Interviewer: How does the starting antibody Fv sit on molt-inhibiting hormone from Procambarus clarkii?

Target: RYVFEECPGVMGNRAVHGKVTRVCEDCYNVFRDTDVLAGCRKGCFSSEMFKLCLLAMERVEEFPDFKRWIGILNA

Starting design: VH: QVQLVQSGAEVKKPGASVKVSCKASGYTLSSYVLNWVRQAPGQGLEWMGWIFSGLGLTDYAQKVQGRVTMTADTSTSTAYMDLRSLRSDDTAVYYCARASTDTPSQALDVWGQGTTVTVSS VL: DIVMTQTPLSLSVTPGQPASISCKSSQSIDPDELWDSVYWYLQKPGQPPQLLIYEISKRASGVPDRFSGSGSGTDFTLKISRVEAEDVGIYYCMQTVQSPYTFGQGTKVEIK

Backbone model:
Amino acid sequence: RYVFEECPGVMGNRAVHGKVTRVCEDCYNVFRDTDVLAGCRKGCFSSEMFKLCLLAMERVEEFPDFKRWIGILNA
Amino acid sequence: QVQLVQSGAEVKKPGASVKVSCKASGYTLSSYVLNWVRQAPGQGLEWMGWIFSGLGLTDYAQKVQGRVTMTADTSTSTAYMDLRSLRSDDTAVYYCARASTDTPSQALDVWGQGTTVTVSS
Amino acid sequence: DIVMTQTPLSLSVTPGQPASISCKSSQSIDPDELWDSVYWYLQKPGQPPQLLIYEISKRASGVPDRFSGSGSGTDFTLKISRVEAEDVGIYYCMQTVQSPYTFGQGTKVEIK
């Protein structure tokens, strides 16, 4: 739905959107902080908080994939 | 308003340790990345590392790795930088500086006033 | 480590005239790469540094529009369209592309 789009590139890319959404949900489930969840989603997942969540979950090797996917969603 | 206030000047001998404090007011310490940057007399700026207490994360410059510990106490809204095994070339002004987590960058938008640490034999 | 090299190291400017400071990185920095950035700071005499520019070209809150940043690849520039007395100090560029984060060596700007 373009009306809710913090993500202009979500149409046709819902699997990618699901992947980034799951990162923020997993981060929230570990830290139980709604500000973490909100920050993680901010800017269509492009925020420093999203990167920090990946670091905190020891998922640094996935950075290249997520950079590409977030780029698709922000296009 | 938003402010970082640091502890006072220190004079130390080589081999000692120093712990510099940085008290945050006007914002929640655990919601921002806090960087530590030092400046030797007459020299430029040197990044030492950052702490993000909200997720329990740190990153230290390799040059000081093993000698530095950055911590935060959210109950007092105060961050600390502990530098051990001091050498004369650790003489510098030490700054804390915060960065937002809301943008795709670490812009250091608020800086403390600086803490002078002098290491001399 | 990414080395940030500033030129000139010192600059003497007549009030009201433009100034331009170059920052060259030892590695290419893609302005479109997520989480990678270049910044500019001003350290006025006796003060801590203050943020001027982030994400290569965005002005920080309260920074006058006479300051502008630009660049891509290895070449980044800070421009002051009309230098004023309050602009005196040392200007530093900085990168957050990779740890350790590094600053340029500084450019001292003074009024002649």

Designer: Every structure and outcome here is a model's prediction, plausible but unmeasured. Numbering is sequential along each chain; binder residues carry VH or VL, and the others are the target's.

In CDR-H2, VH Trp50, VH Phe52, VH Leu55 and VH Leu57 cover a hydrophobic helical patch around Leu52. CDR-H3 hydrogen-bonds to the backbone of Glu48 and Met49. In CDR-L1, VL Leu34 and VL Trp35 rest against Lys67 and Ile70.

Interviewer: Does the variant with VH p.Thr101Asn, VH p.Pro104Gly, VL p.Glu33Lys and VL p.Thr96Asp bind less well than the start?

Designer: Yes, it's predicted far worse, so the start remains the incumbent. VH Asn101 loses the backbone bonds to Glu48 and Met49, and VL Lys33 loses a salt bridge to Lys67, although VL Asp32 gains one. No single swap can be blamed.

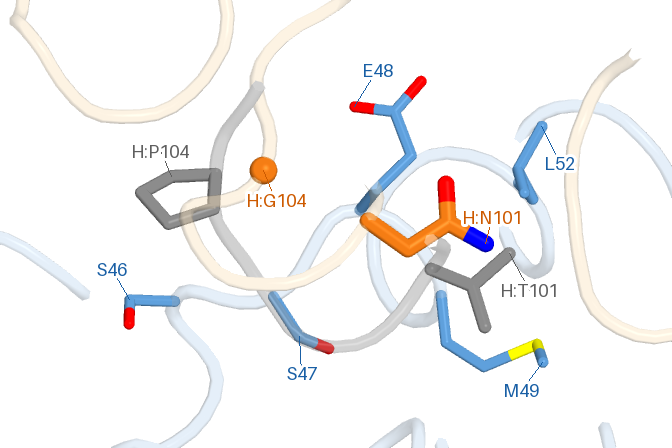
VH p.Thr101Asn and VH p.Pro104Gly near Glu48 and Met49, with old side chains gray, new ones orange and target residues blue. Throughout, dashed lines are the polar contacts of just the one model drawn; the text counts only contacts that most of the models share.

Interviewer: Is combining VH p.Leu57Trp, VH p.Thr101Met, VH p.Thr103Lys and VL p.Glu33Asp an improvement?

Designer: No, it's a large predicted step backward. Three interface side chains grow, which might crowd the site, but the model cannot place this variant reliably.

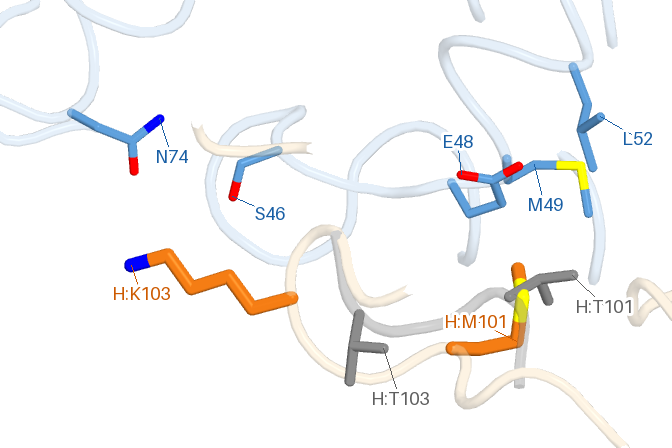
VH p.Thr101Met and VH p.Thr103Lys near Glu48 and Met49.

Interviewer: Is VH p.Pro104Asn predicted to be the better binder?

Designer: No, predicted far worse. This CDR-H3 proline only grazes Ser46, Ser47 and Glu48, whereas asparagine hydrogen-bonds to Ser46. The contacts don't explain the decline.

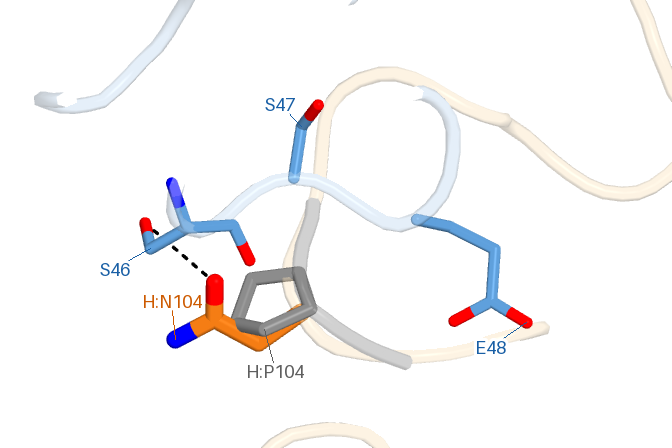
VH p.Pro104Asn beside Ser46, Ser47 and Glu48.

Interviewer: Would dropping VH p.Thr101Pro mean missing a better binder?

Designer: Probably not; predicted binding likely declines. Proline keeps the backbone bonds to Glu48 and Met49 but no longer reaches Leu52, possibly a cost here.

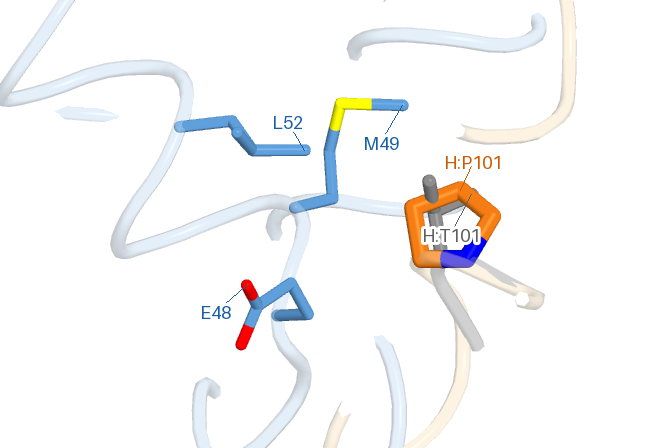
VH p.Thr101Pro beside Glu48, Met49 and Leu52.

Interviewer: Does the variant with VH p.Gly54Lys, VH p.Ala99Arg, VH p.Thr103Gly and VH p.Gln106Lys bind less well?

Designer: No, it's predicted to bind better and becomes the incumbent. Where glycine merely brushes Phe31, VH Lys54 in CDR-H2 lies against Val36 and forms a salt bridge with Asp33. In CDR-H3, VH Arg99 and VH Lys106 both pair with Glu48, though the latter sits near the similarly charged Lys51. VH Gly103 keeps threonine's backbone bond to Glu48. Matching the target's acidic groups plausibly helps, but the four swaps share the credit.

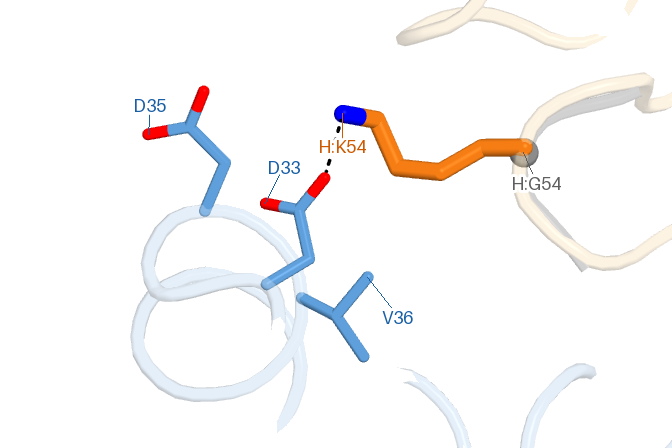
VH p.Gly54Lys beside Asp33, Asp35 and Val36.

Interviewer: Is VH p.Gly103Ser an improvement over this incumbent?

Designer: No, it's predicted on par, so glycine stays. The bond to Glu48 persists, presumably because it uses the backbone and serine is small.

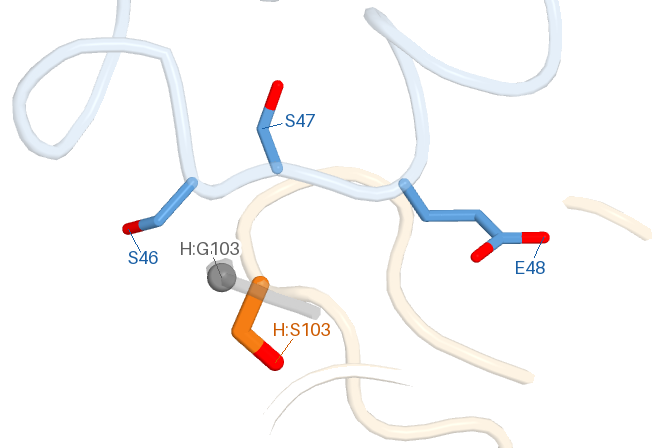
VH p.Gly103Ser beside Ser46, Ser47 and Glu48.

Interviewer: Is VH p.Lys54Met predicted to be the better binder?

Designer: No, predicted worse. Methionine still touches Val36 but cannot pair with Asp33, and CDR-H3 loses bonds to Glu48 and Lys42. Hydrophobic contact alone seems insufficient here.

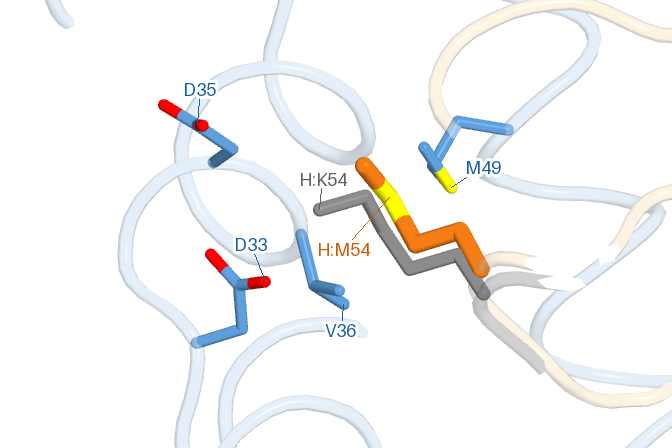
VH p.Lys54Met beside Asp33 and Val36.

Interviewer: Would dropping VL p.Trp35Arg mean missing a better binder?

Designer: No, predicted binding declines. Tryptophan's broad ring spans Ser46, Ser47, Lys51, Phe63, Lys67 and Ile70, while arginine just skims Ser46. A positive charge may be unwelcome near those lysines.

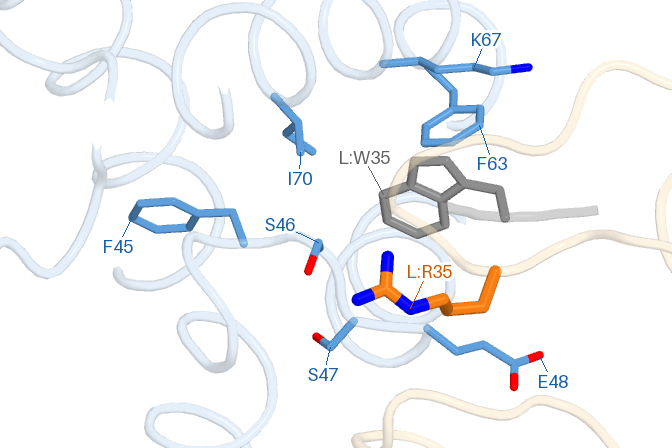
VL p.Trp35Arg near Ser46, Phe63, Lys67 and Ile70.

Interviewer: Does VH p.Lys54Arg bind less well than the incumbent?

Designer: No, just as well in the model, and lysine stays. Arginine keeps the Asp33 salt bridge and the Val36 contact, suggesting either long, positive side chain serves. An extra bridge to Asp35 brings no evident gain.

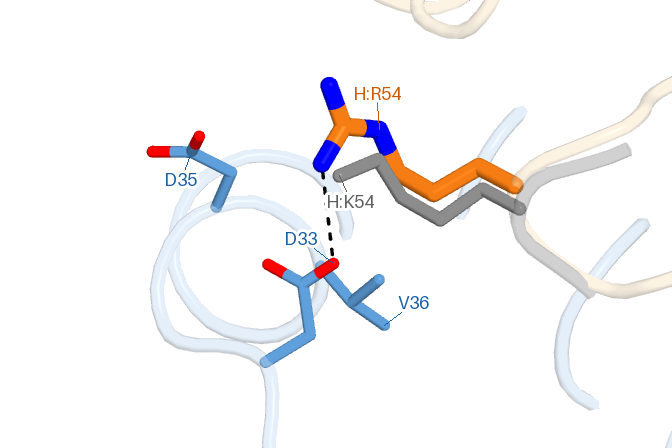
VH p.Lys54Arg beside Asp33, Asp35 and Val36.

Interviewer: Is VH p.Lys54Arg an improvement alongside VH p.Gly103Pro, VH p.Lys106Gln and VL p.Glu33Ser?

Designer: No, it's predicted on par, so none carries forward. VH Arg54 still pairs with Asp33. At Glu48, VH Pro103 loses the backbone bond and VH Gln106 trades a salt bridge for a hydrogen bond. Removing the charge near Lys51, or VH Pro104 settling onto Ser46 and Ser47, may compensate.

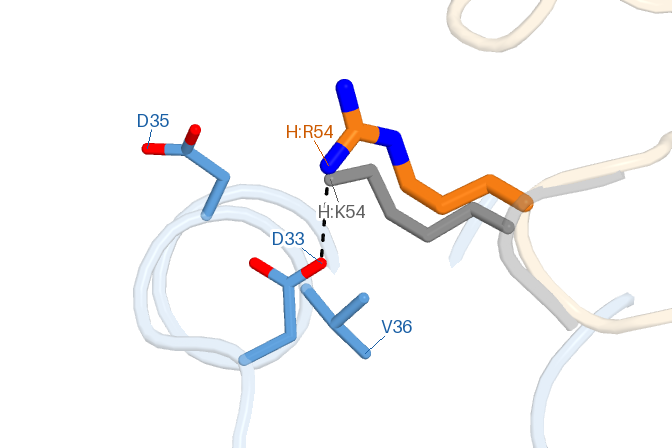
VH p.Lys54Arg in the combined variant, near Asp33, Asp35 and Val36.

Interviewer: Is the variant with VH p.Asp102Gln, VH p.Pro104Gln, VL p.Asp32Glu and VL p.Trp35Thr predicted to bind better?

Designer: No, predicted worse. VH Gln102 gives up a salt bridge to Lys42, and VL Thr35 exchanges tryptophan's wide coverage for a hydrogen bond to Glu48. VH Gln104 gains one to Ser46. Their effects can't be separated.

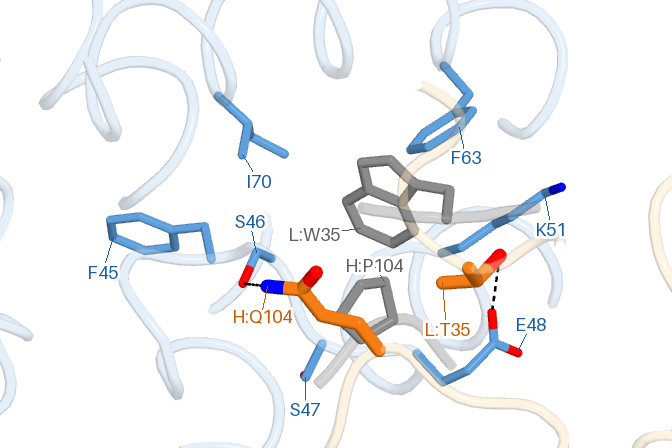
VL p.Trp35Thr and VH p.Pro104Gln near Ser46, Glu48 and Phe63.

Interviewer: On this incumbent, would dropping VH p.Thr101Pro mean missing a better binder?

Designer: Yes, keep it; it's predicted to bind better and becomes the incumbent. In this background threonine has no lasting contact, and proline restores the backbone bonds to Glu48 and Met49 while resting against Met49. Its ring may steady the loop. In the starting design those bonds already exist, which could explain the different outcome.

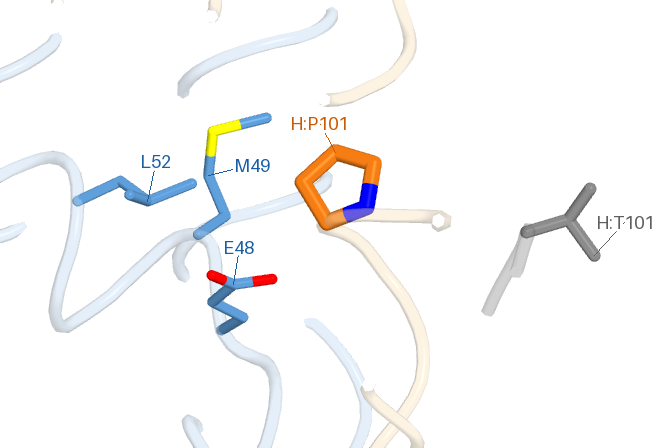
VH p.Thr101Pro near Glu48, Met49 and Leu52, with the old binder laid onto the new pose.

Interviewer: Does VH p.Pro104Arg bind less well?

Designer: No, it's predicted to bind better and takes over as incumbent. Proline hardly reaches Ser46, whereas arginine lies against it and hydrogen-bonds to both Ser46 and Asn74. Since asparagine also bonds to Ser46 yet fares badly in the starting design, the longer reach to Asn74 may matter.

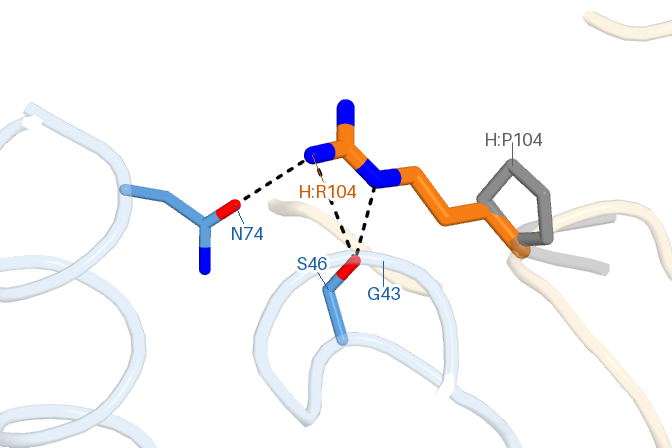
VH p.Pro104Arg beside Gly43, Ser46 and Asn74.

Interviewer: Is VH p.Gly103Val an improvement?

Designer: No, it's a large predicted step backward. Valine nestles against Lys42 and Ser47, but VH Arg99 loses its Glu48 salt bridge and VH Pro101 its Met49 backbone bond. The branched side chain may displace the loop.

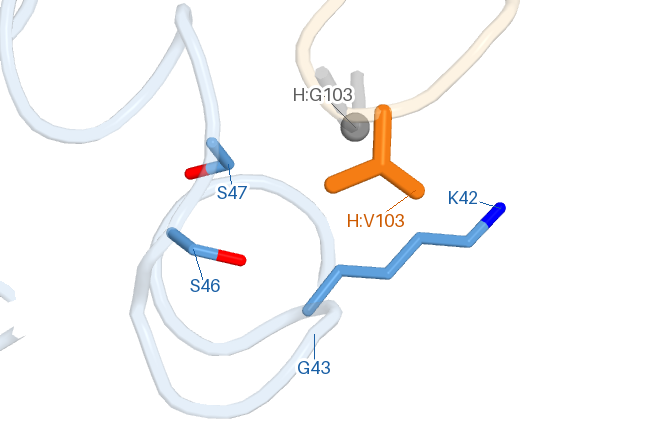
VH p.Gly103Val beside Lys42 and Ser47.

Interviewer: Is VL p.Trp35Thr alone predicted to be the better binder?

Designer: No, predicted comparable, so tryptophan stays. Threonine touches only Ser47 and Glu48, while VL Leu34 picks up Lys67. The large ring appears dispensable in this background.

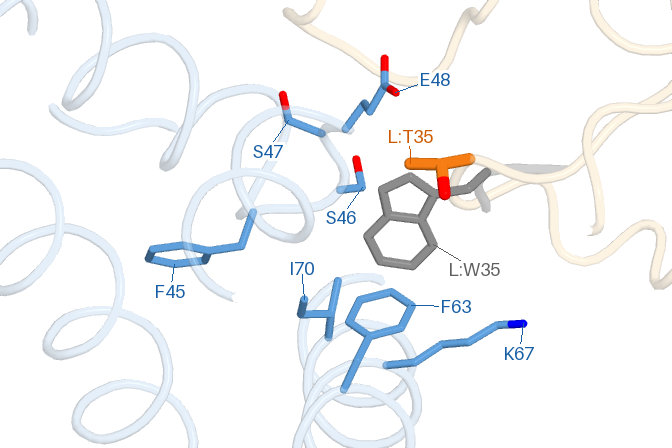
VL p.Trp35Thr near Ser47, Glu48 and Lys67.

Interviewer: Would dropping VH p.Lys54Asn mean missing a better binder?

Designer: No, predicted binding falls sharply. Asparagine keeps Val36 but offers Asp33 a hydrogen bond in place of a salt bridge, and VH Pro101 loses its hold on Met49. As with methionine, the missing charge is a likely cause.

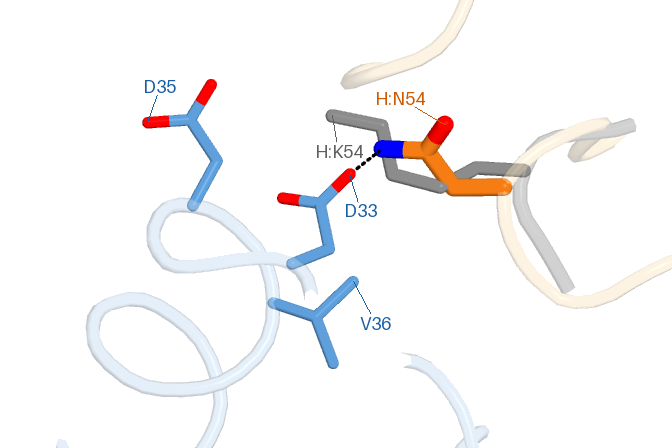
VH p.Lys54Asn beside Asp33, Asp35 and Val36.

Interviewer: Does VH p.Arg104Leu bind less well than the incumbent?

Designer: Yes, far less well in the model. Leucine touches Ser46, but its side chain cannot hydrogen-bond to it or to Asn74, and VH Pro101 again loses Met49. Bulk apparently cannot replace arginine's polar tip.

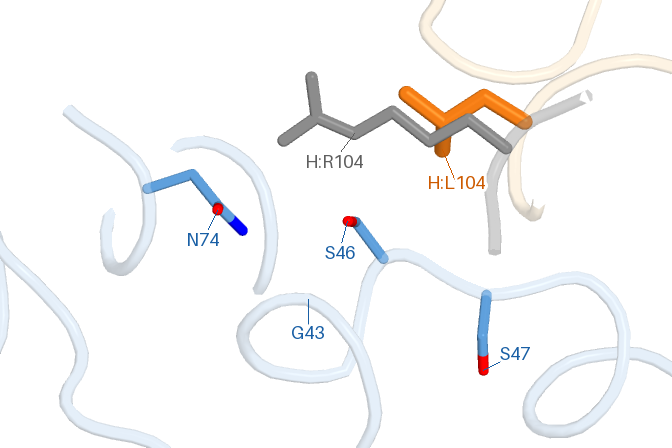
VH p.Arg104Leu beside Ser46 and Asn74.

Interviewer: Which design comes out best?

Designer: The one carrying VH p.Gly54Lys, VH p.Ala99Arg, VH p.Thr101Pro, VH p.Thr103Gly, VH p.Pro104Arg and VH p.Gln106Lys, with VL unchanged. It's predicted to bind far better than the start, with a confidently modelled interface.

Final design: VH: QVQLVQSGAEVKKPGASVKVSCKASGYTLSSYVLNWVRQAPGQGLEWMGWIFSKLGLTDYAQKVQGRVTMTADTSTSTAYMDLRSLRSDDTAVYYCARRSPDGRSKALDVWGQGTTVTVSS VL: DIVMTQTPLSLSVTPGQPASISCKSSQSIDPDELWDSVYWYLQKPGQPPQLLIYEISKRASGVPDRFSGSGSGTDFTLKISRVEAEDVGIYYCMQTVQSPYTFGQGTKVEIK

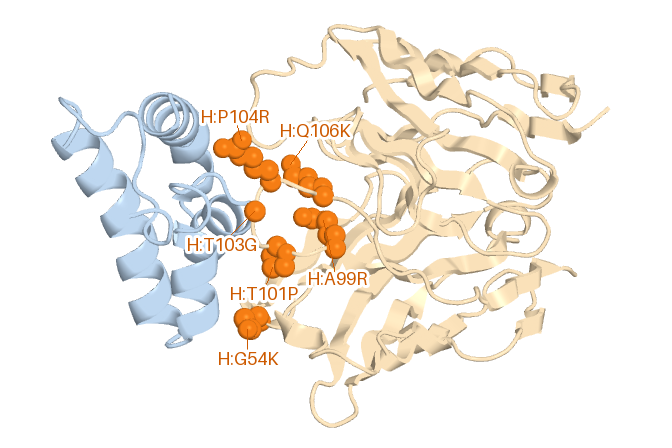
The final complex, with the target pale blue, the binder pale orange and side chains that differ from the start as orange spheres.

Interviewer: What does this target want from a binder?

Designer: The predictions favor hydrophobic CDR-H2 residues over Met49, Leu52, Leu55 and Ala56, bordered by positive charges. That means lysine or arginine at VH position 54 for Asp33, and perhaps VH Arg99 and VH Lys106 for Glu48, though neither of those two is tested alone.

They also favor CDR-H3 lying along the backbone from Ser47 to Met49, with VH Pro101 once the charged swaps are present, a small residue at VH position 103, and VH Arg104 reaching Ser46 and Asn74. Acidic VL Glu33 and VL Asp36 meet Lys67, while VL position 35 accepts tryptophan or threonine.

They disfavor neutral replacements for VH Lys54, valine at VH position 103, asparagine or leucine at VH position 104, and arginine at VL position 35.